Target, an archaeal Holliday junction resolvase family protein (possibly a single domain): MSKNKNYKRGRELEYRIKKELTNAGFFGATRSAGSHGVFDVVAVAPLSYVLFVQAKRTKEKLNPETAYKEDLEKCRELAKVLPRETQLELWVWTDHKGWTDKLVIKQAGELYNKGVDAR

Starting binder, a 78-residue minibinder: MTPKEALKEVKKILEERGYEVTMIPRPGLKNEDGEPIVNTAIQATDKKTGKIYRLFFQALEDEKDVKPEEVIEELLKN

Predicted starting complex, target first:
């Protein structure tokens, strides 16, 4: 009977991410269909790390720790088991504003890290 | 130095030492607390030997104490 608008809105963000990553030179950007995954898009970066992205939409810019606590917790658990050469990010789309936050949950590889993971 | 300043200096030094240097920044990234970060993949290729070194660099955007020599040391460890 009624159309499920939630499926269309969710798919719009995934396609936006795929397009942005493709335009930035990532390889093989693909939407994930997995219901158990913490990510919506996977792609390979130009210098050979794998990027996982989880997308969220909100009406207002909010503090991610309070607004997306469950999503952040899932991302943090996934980060514990991801290979070294992977990066995990949460991208937040705010209505009428676009991508207002792109949060790195797990960084790839061997790194020089100054102050980012001080917690 | 700031992270952006330090990365420019790192590239200059490595090129003077005979490396081909590629840096791929990811603009607009933040840490989990929403603080802006510099996130840059670095690759240096020794032109004489072809050996490749990689480092994934991250720092708070407003950091003032990034030392190019430390970044180079970490990069060339691998």
């Amino acid at each position: 009977m009624s159309k499920n608008k939630n499926y269309k809105r969710g798919r719009e963000l995934e396609y936006r991410i795929k397009k942005e990553l493709t335009n930035a030179g990532f390889f093989g950007a693909t939407r994930s269909a997995g219901s158990h995954g913490v990510f919506d898009v996977v792609a390979v970066a130009p210098l050979s790390y794998v990027l996982f992205v989880q997308a969220k939409r909100t009406k207002e810019k909010l503090n991610p720790e309070t607004a997306y606590k469950e999503d952040l917790e899932k991302c943090r658990e996934l980060a514990k088991v991801l290979p070294r050469e992977t990066q995990l990010e949460l991208w937040v789309w705010t209505d009428h504003k676009g991508w207002t936050d792109k949060l790195v949950i797990k960084q790839a590889g061997e790194l020089y890290n100054k102050g980012v993971d001080a917690r | 130095m700031t992270p952006k300043e330090a990365l420019k200096e790192v590239k200059k030094i490595l090129e003077e030492r005979g490396y081909e240097v590629t840096m791929i920044p990811r603009p607009g990234l933040k840490n989990e607390d929403g603080e802006p970060i510099v996130n840059t993949a670095i690759q240096a290729t020794d032109k004489k030997t072809g050996k490749i070194y990689r480092l994934f660099f991250q720092a708070l955007e407003d950091e003032k104490d990034v030392k190019p020599e430390e970044v180079i040391e970490e990069l060339l460890k691998n």

The site lay mainly along the target's strands. The binder's third strand paired, backbone to backbone, with target E110, Y112 and K114, a binder loop ran along target T100 to I105, and the first two binder strands met target L47. All structures and binding outcomes described here were computed rather than measured. Each candidate carried substitutions in the binder and was compared with the baseline, the best design up to that point.

### Candidate 1

R54→M and Q58→V both fell in the third strand. R54 only grazed target L47, whereas Q58 hydrogen-bonded to target Q107 and paired with the backbone of Y112 and K114. The substitutions severely hurt predicted binding. No reliable complex emerged, so no new contacts could explain the loss.

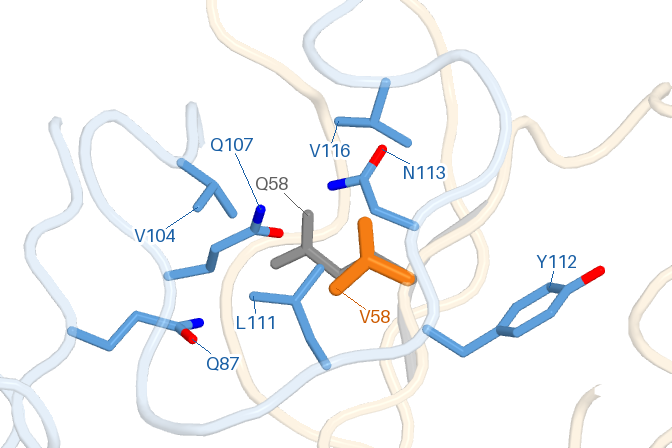
Q58→V overlaid on the baseline pose near target Q107 and Y112, with the old side chain gray, the new one orange and target residues blue. Here and below, any dashes link polar atoms that lie close in one sampled model; only those that persist from model to model count as bonds in the text.

### Candidate 2

R26→A replaced a loop arginine that lay against target F26 and formed a salt bridge with E89; L55→V shortened a strand residue touching target L111 and Y112. The result was likely a far poorer binder than the baseline. Its placement was uncertain, possibly because alanine offers neither arginine's reach nor its charge.

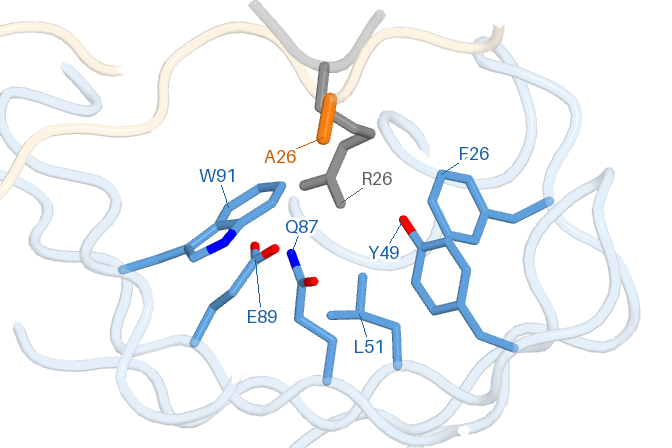
R26→A overlaid on the baseline pose near target F26 and E89.

### Candidate 3

R26→N altered the same arginine, and A41→I enlarged a second-strand residue resting on target L47. Predicted binding was much lower, with no dependable pose. A second failure involving R26 suggested that its pairing with target E89 mattered, although neither candidate isolated it.

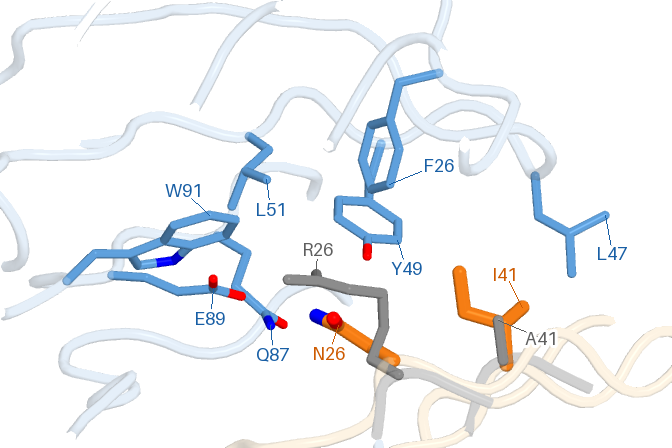
R26→N and A41→I overlaid on the baseline pose near target F26, L47 and E89.

### Candidate 4

G28→N added a side chain where the loop skimmed target K102, and L55→A trimmed the leucine contacting target L111 and Y112. The prediction showed essentially no change from the baseline, which was retained. N28 stayed peripheral, while A55 touched target R84 and L111. Leucine therefore seemed dispensable, pointing further toward R26 in candidate 2.

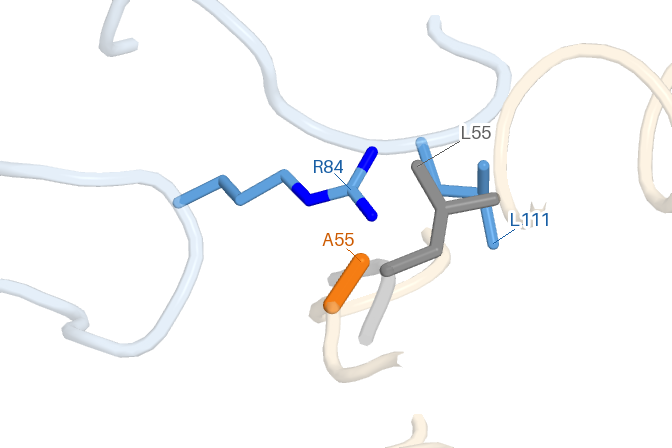
L55→A near target R84 and L111, with the old binder overlaid on the new pose.

### Candidate 5

I24→V shortened a first-strand residue on target L47, and E74→V removed a helix carboxylate close to target E110. The pair helped predicted binding and became part of the baseline. V24 contacted target P46 as well as L47, V74 only brushed Y112, and binder N39 gained a hydrogen bond to target Q107. Relief of repulsion between like charges was a plausible cause, though the substitutions were not separated.

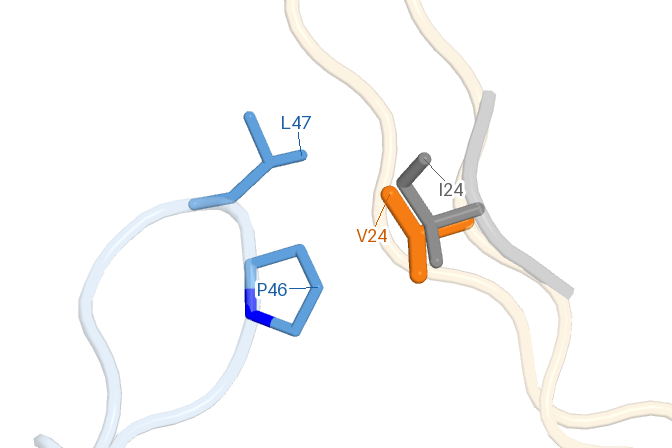
I24→V beside target P46 and L47.

### Candidate 6

E32→N changed a loop glutamate that formed a salt bridge with target R76 and lay against I105 and R119; V71→E charged a helix position resting on target Y112. This was likely a poorer binder than the baseline. N32 made only glancing contacts, and E71 had no stable partner. Shorter reach at position 32 or lost hydrophobic contact at 71 may have been responsible.

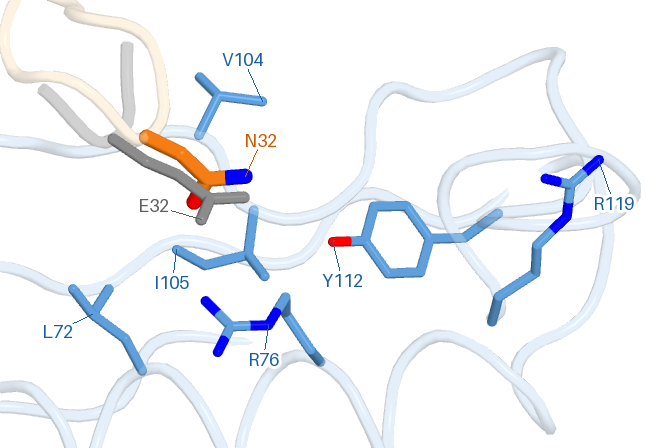
E32→N near target R76, I105 and R119.

### Candidate 7

E32→D shortened the partner of target R76, and A41→P put proline into the second strand, just within reach of target L47. Predicted binding was lower. D32 kept the salt bridge and added backbone hydrogen bonds, and P41 met target Y49, but the pose shifted. Proline, which lacks a backbone NH, may have distorted the strand.

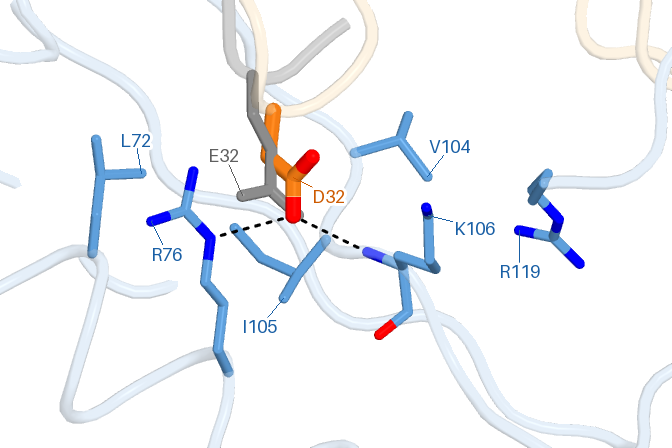
E32→D near target R76, V104 and K106.

### Candidate 8

K30→Y replaced a loop lysine that formed a salt bridge with target D101 and paired with the backbone of K102 and V104. Q58→G removed a side chain lying on target V116, within the paired strand. The prediction was a large regression, without a credible pose. Lost charge pairing and glycine's flexibility could each have loosened a backbone anchor.

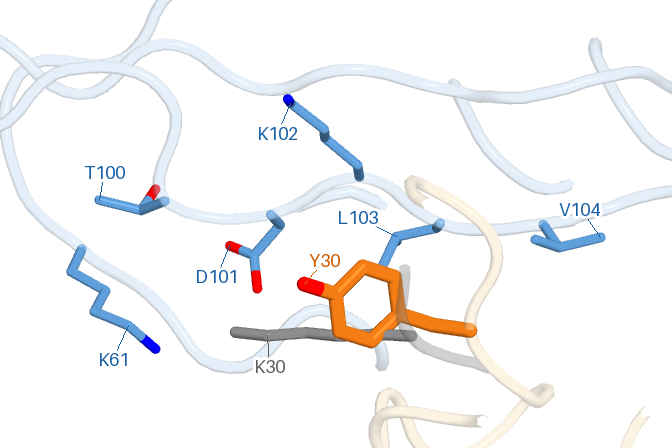
K30→Y overlaid on the baseline pose near target D101, K102 and V104.

### Candidate 9

L29→F enlarged a loop residue nestled against target E89, K102 and V104, while F56→G deleted a ring touching target Y49 and Q107 through E110. Together they badly hurt predicted binding, and the binder could not be placed reliably. Glycine probably left a gap and weakened the strand, though crowding by F29 was also possible.

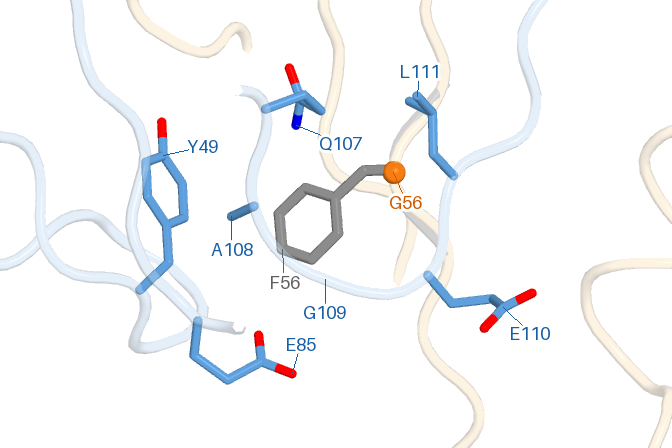
F56→G overlaid on the baseline pose near target Y49, Q107 and A108.

### Candidate 10

V24→M lengthened the residue on target P46 and L47, and D65→E extended a loop residue then at the fringe of target K114. The candidate was likely on par with the baseline and was not kept. M24 additionally reached target F26, while E65 remained marginal. Position 24 appeared to accept hydrophobic side chains of several sizes.

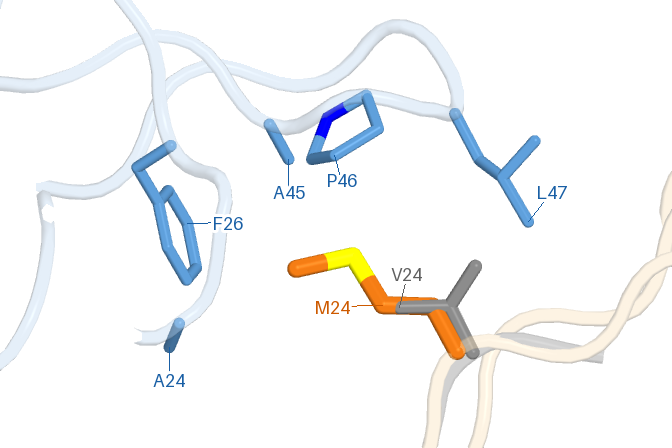
V24→M beside target F26, P46 and L47.

### Candidate 11

D65→E recurred with I42→Y, at a second-strand position that scarcely met target L47. Predicted binding was far lower, and no trustworthy pose was found. Since D65→E had been tolerated in candidate 10, tyrosine was the likelier cause, perhaps by disturbing the binder's own fold.

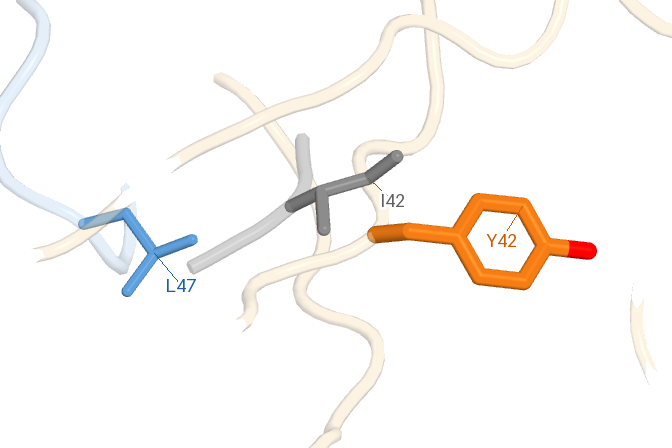
I42→Y overlaid on the baseline pose near target L47.

### Candidate 12

E32→D, at the salt bridge to target R76, was combined with V71→L, at the contact with target Y112. The prediction was a regression from the baseline. Both interactions survived, but D32 left target I105 and R119, and binder Q58 lost its backbone bond to target K114. With candidates 6 and 7, this hinted that short side chains suited position 32 poorly.

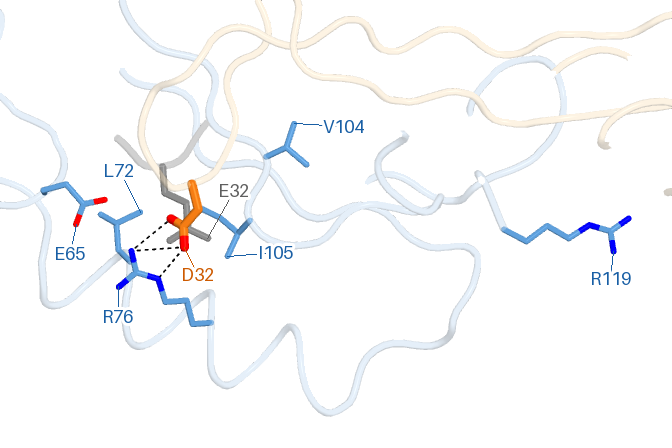
E32→D near target R76, V104 and I105.

### Candidate 13

D33→K reversed a loop charge that paired with target R119 but also sat near acidic E65. A41→R lengthened the alanine at the edge of target L47. These substitutions helped predicted binding and were carried forward. K33 made little contact, whereas R41 lay along target L47 and Y49, hydrogen-bonded to the backbone of L47 and S48, and formed a salt bridge with E85. Arginine's length and charged tip probably contributed, although K33 also removed a repulsion.

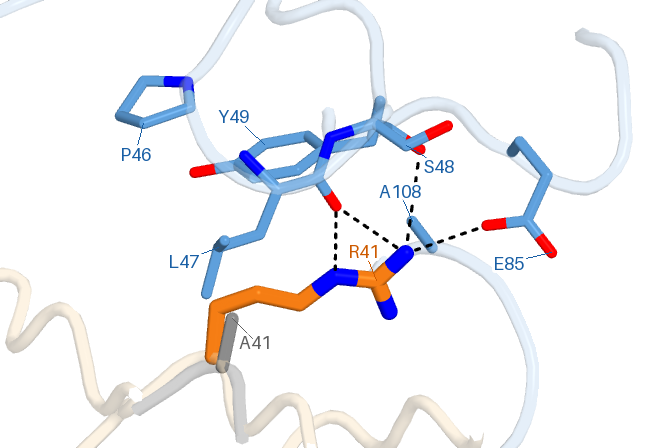
A41→R among target L47, S48, Y49 and E85.

### Candidate 14

F56→W enlarged the ring lying on target Y49, Q87, Q107 and A108, and E63→D shortened a loop residue touching target K114. The result was likely a poorer binder than the baseline. W56 gained a hydrogen bond to target Q87 and D63 a salt bridge with K114, so the contacts did not explain the decline.

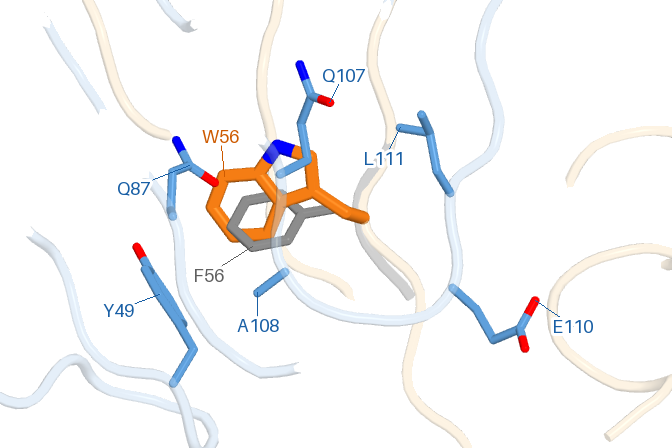
F56→W near target Y49, Q87 and Q107.

### Candidate 15

L29→K charged the leucine against target E89, K102 and V104. L60→F enlarged a third-strand residue that paired with the backbone of target K114 and touched G115 and V116. Predicted binding was much lower, with the pose unresolved. Either leucine may have provided a close fit that its replacement could not reproduce.

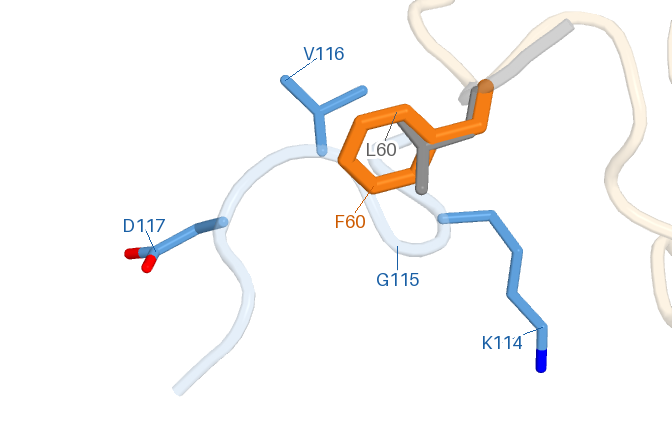
L60→F overlaid on the baseline pose near target K114, G115 and V116.

### Candidate 16

G28→T placed a branched residue near target K102, and F56→Y added a hydroxyl to the ring on target Y49 and Q87. The prediction was a steep regression. T28 remained peripheral, and Y56 kept its strand pairing but left target Q87 and Q107, while binder N39 and R41 lost hydrogen bonds to target Q87 and S48. The larger side chain may have unsettled its neighbors.

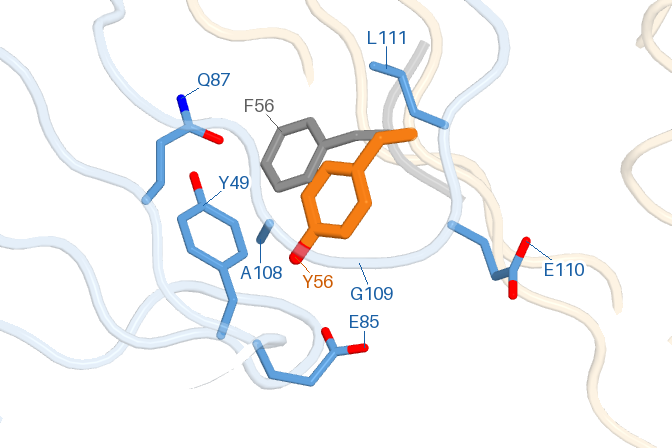
F56→Y near target Y49, Q87 and A108.

### Candidate 17

Q43→L made a second-strand contact with target L47 hydrophobic, and F56→W again enlarged the ring beside target Y49. The pair greatly hurt predicted binding. L43 still touched target L47 and W56 hydrogen-bonded to Q87 and A108, but binder R41 lost its bonds to the target backbone. The steeper fall than in candidate 14 tentatively implicated L43.

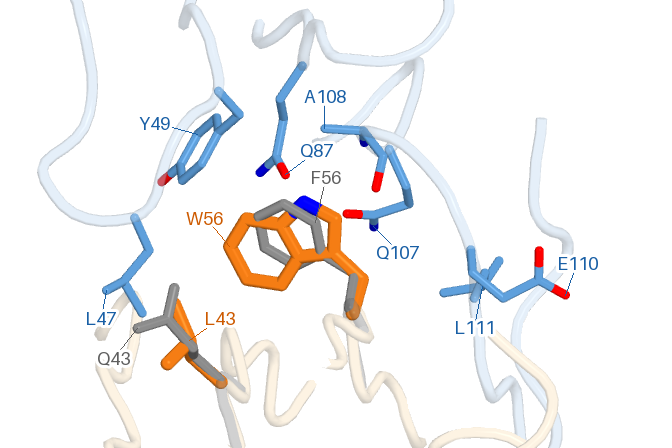
Q43→L and F56→W near target L47, Y49 and Q87.

### Candidate 18

G28→S changed the glycine skimming target K102, and E32→M neutralized the glutamate contacting target R76 and I105. This was likely on par with the baseline, which stood. S28 added little, while M32 lay against target L72, R76 and I105. Hydrophobic contact from a long side chain apparently offset the lost salt bridge.

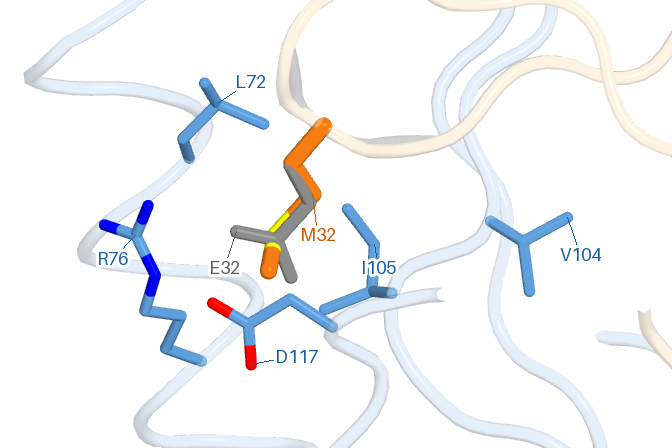
E32→M beside target L72, R76 and I105.

### Candidate 19

L29→I reshaped the residue against target E89, K102 and V104, and I42→E charged a position barely in contact with target L47. Predicted binding was far lower, and no convincing complex formed. Every candidate altering either position had fared similarly, leaving the cause ambiguous.

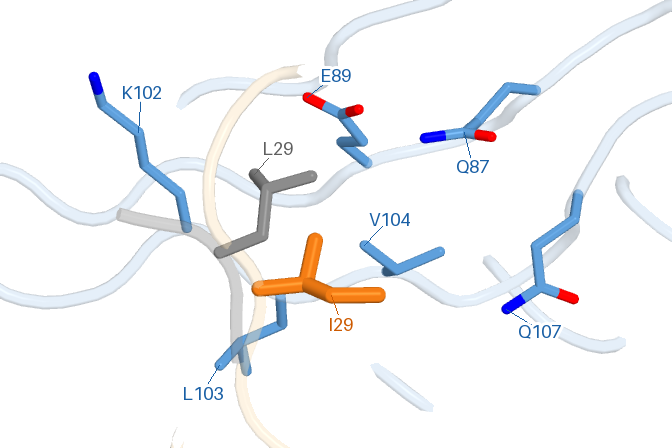
L29→I overlaid on the baseline pose near target E89, K102 and V104.

### Final design and target preferences

The best design overall was candidate 13: MTPKEALKEVKKILEERGYEVTMVPRPGLKNEKGEPIVNTRIQATDKKTGKIYRLFFQALEDEKDVKPEEVIEVLLKN

It carried I24→V, D33→K, A41→R and E74→V, had a confidently modelled interface, and was predicted to bind far better than the starting binder.

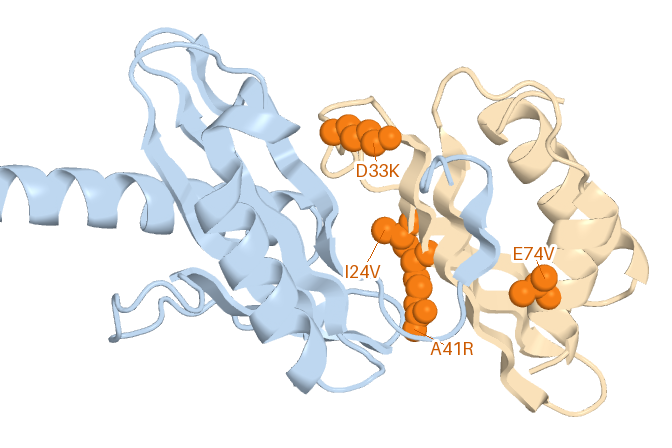
The final complex, with the target pale blue, the binder pale orange and side chains differing from the start as orange spheres.

The predictions favored a binder anchored by backbone pairing, with F56, Q58 and L60 along target E110 to K114, and K30 along target K102 and V104. They favored phenylalanine at binder position 56, leucine at 29 and 60, and a hydrophobic residue at 24 against target P46 and L47. Long basic side chains suited the acidic residues: binder R26 met target E89, K30 met D101, and R41 met E85 while also bonding to the target backbone. Binder position 32 appeared to need length, as glutamate or methionine, to span target R76 and I105, and valine at 71 suited target Y112.

Because substitutions came in pairs, these preferences remained inferences. The predictions disfavored acidic residues facing target E65 or E110, glycine or proline in the interface strands, larger rings at binder position 56, and replacement of binder I42 despite its slight contact. Additional hydrogen bonds or salt bridges did not by themselves ensure better predicted binding.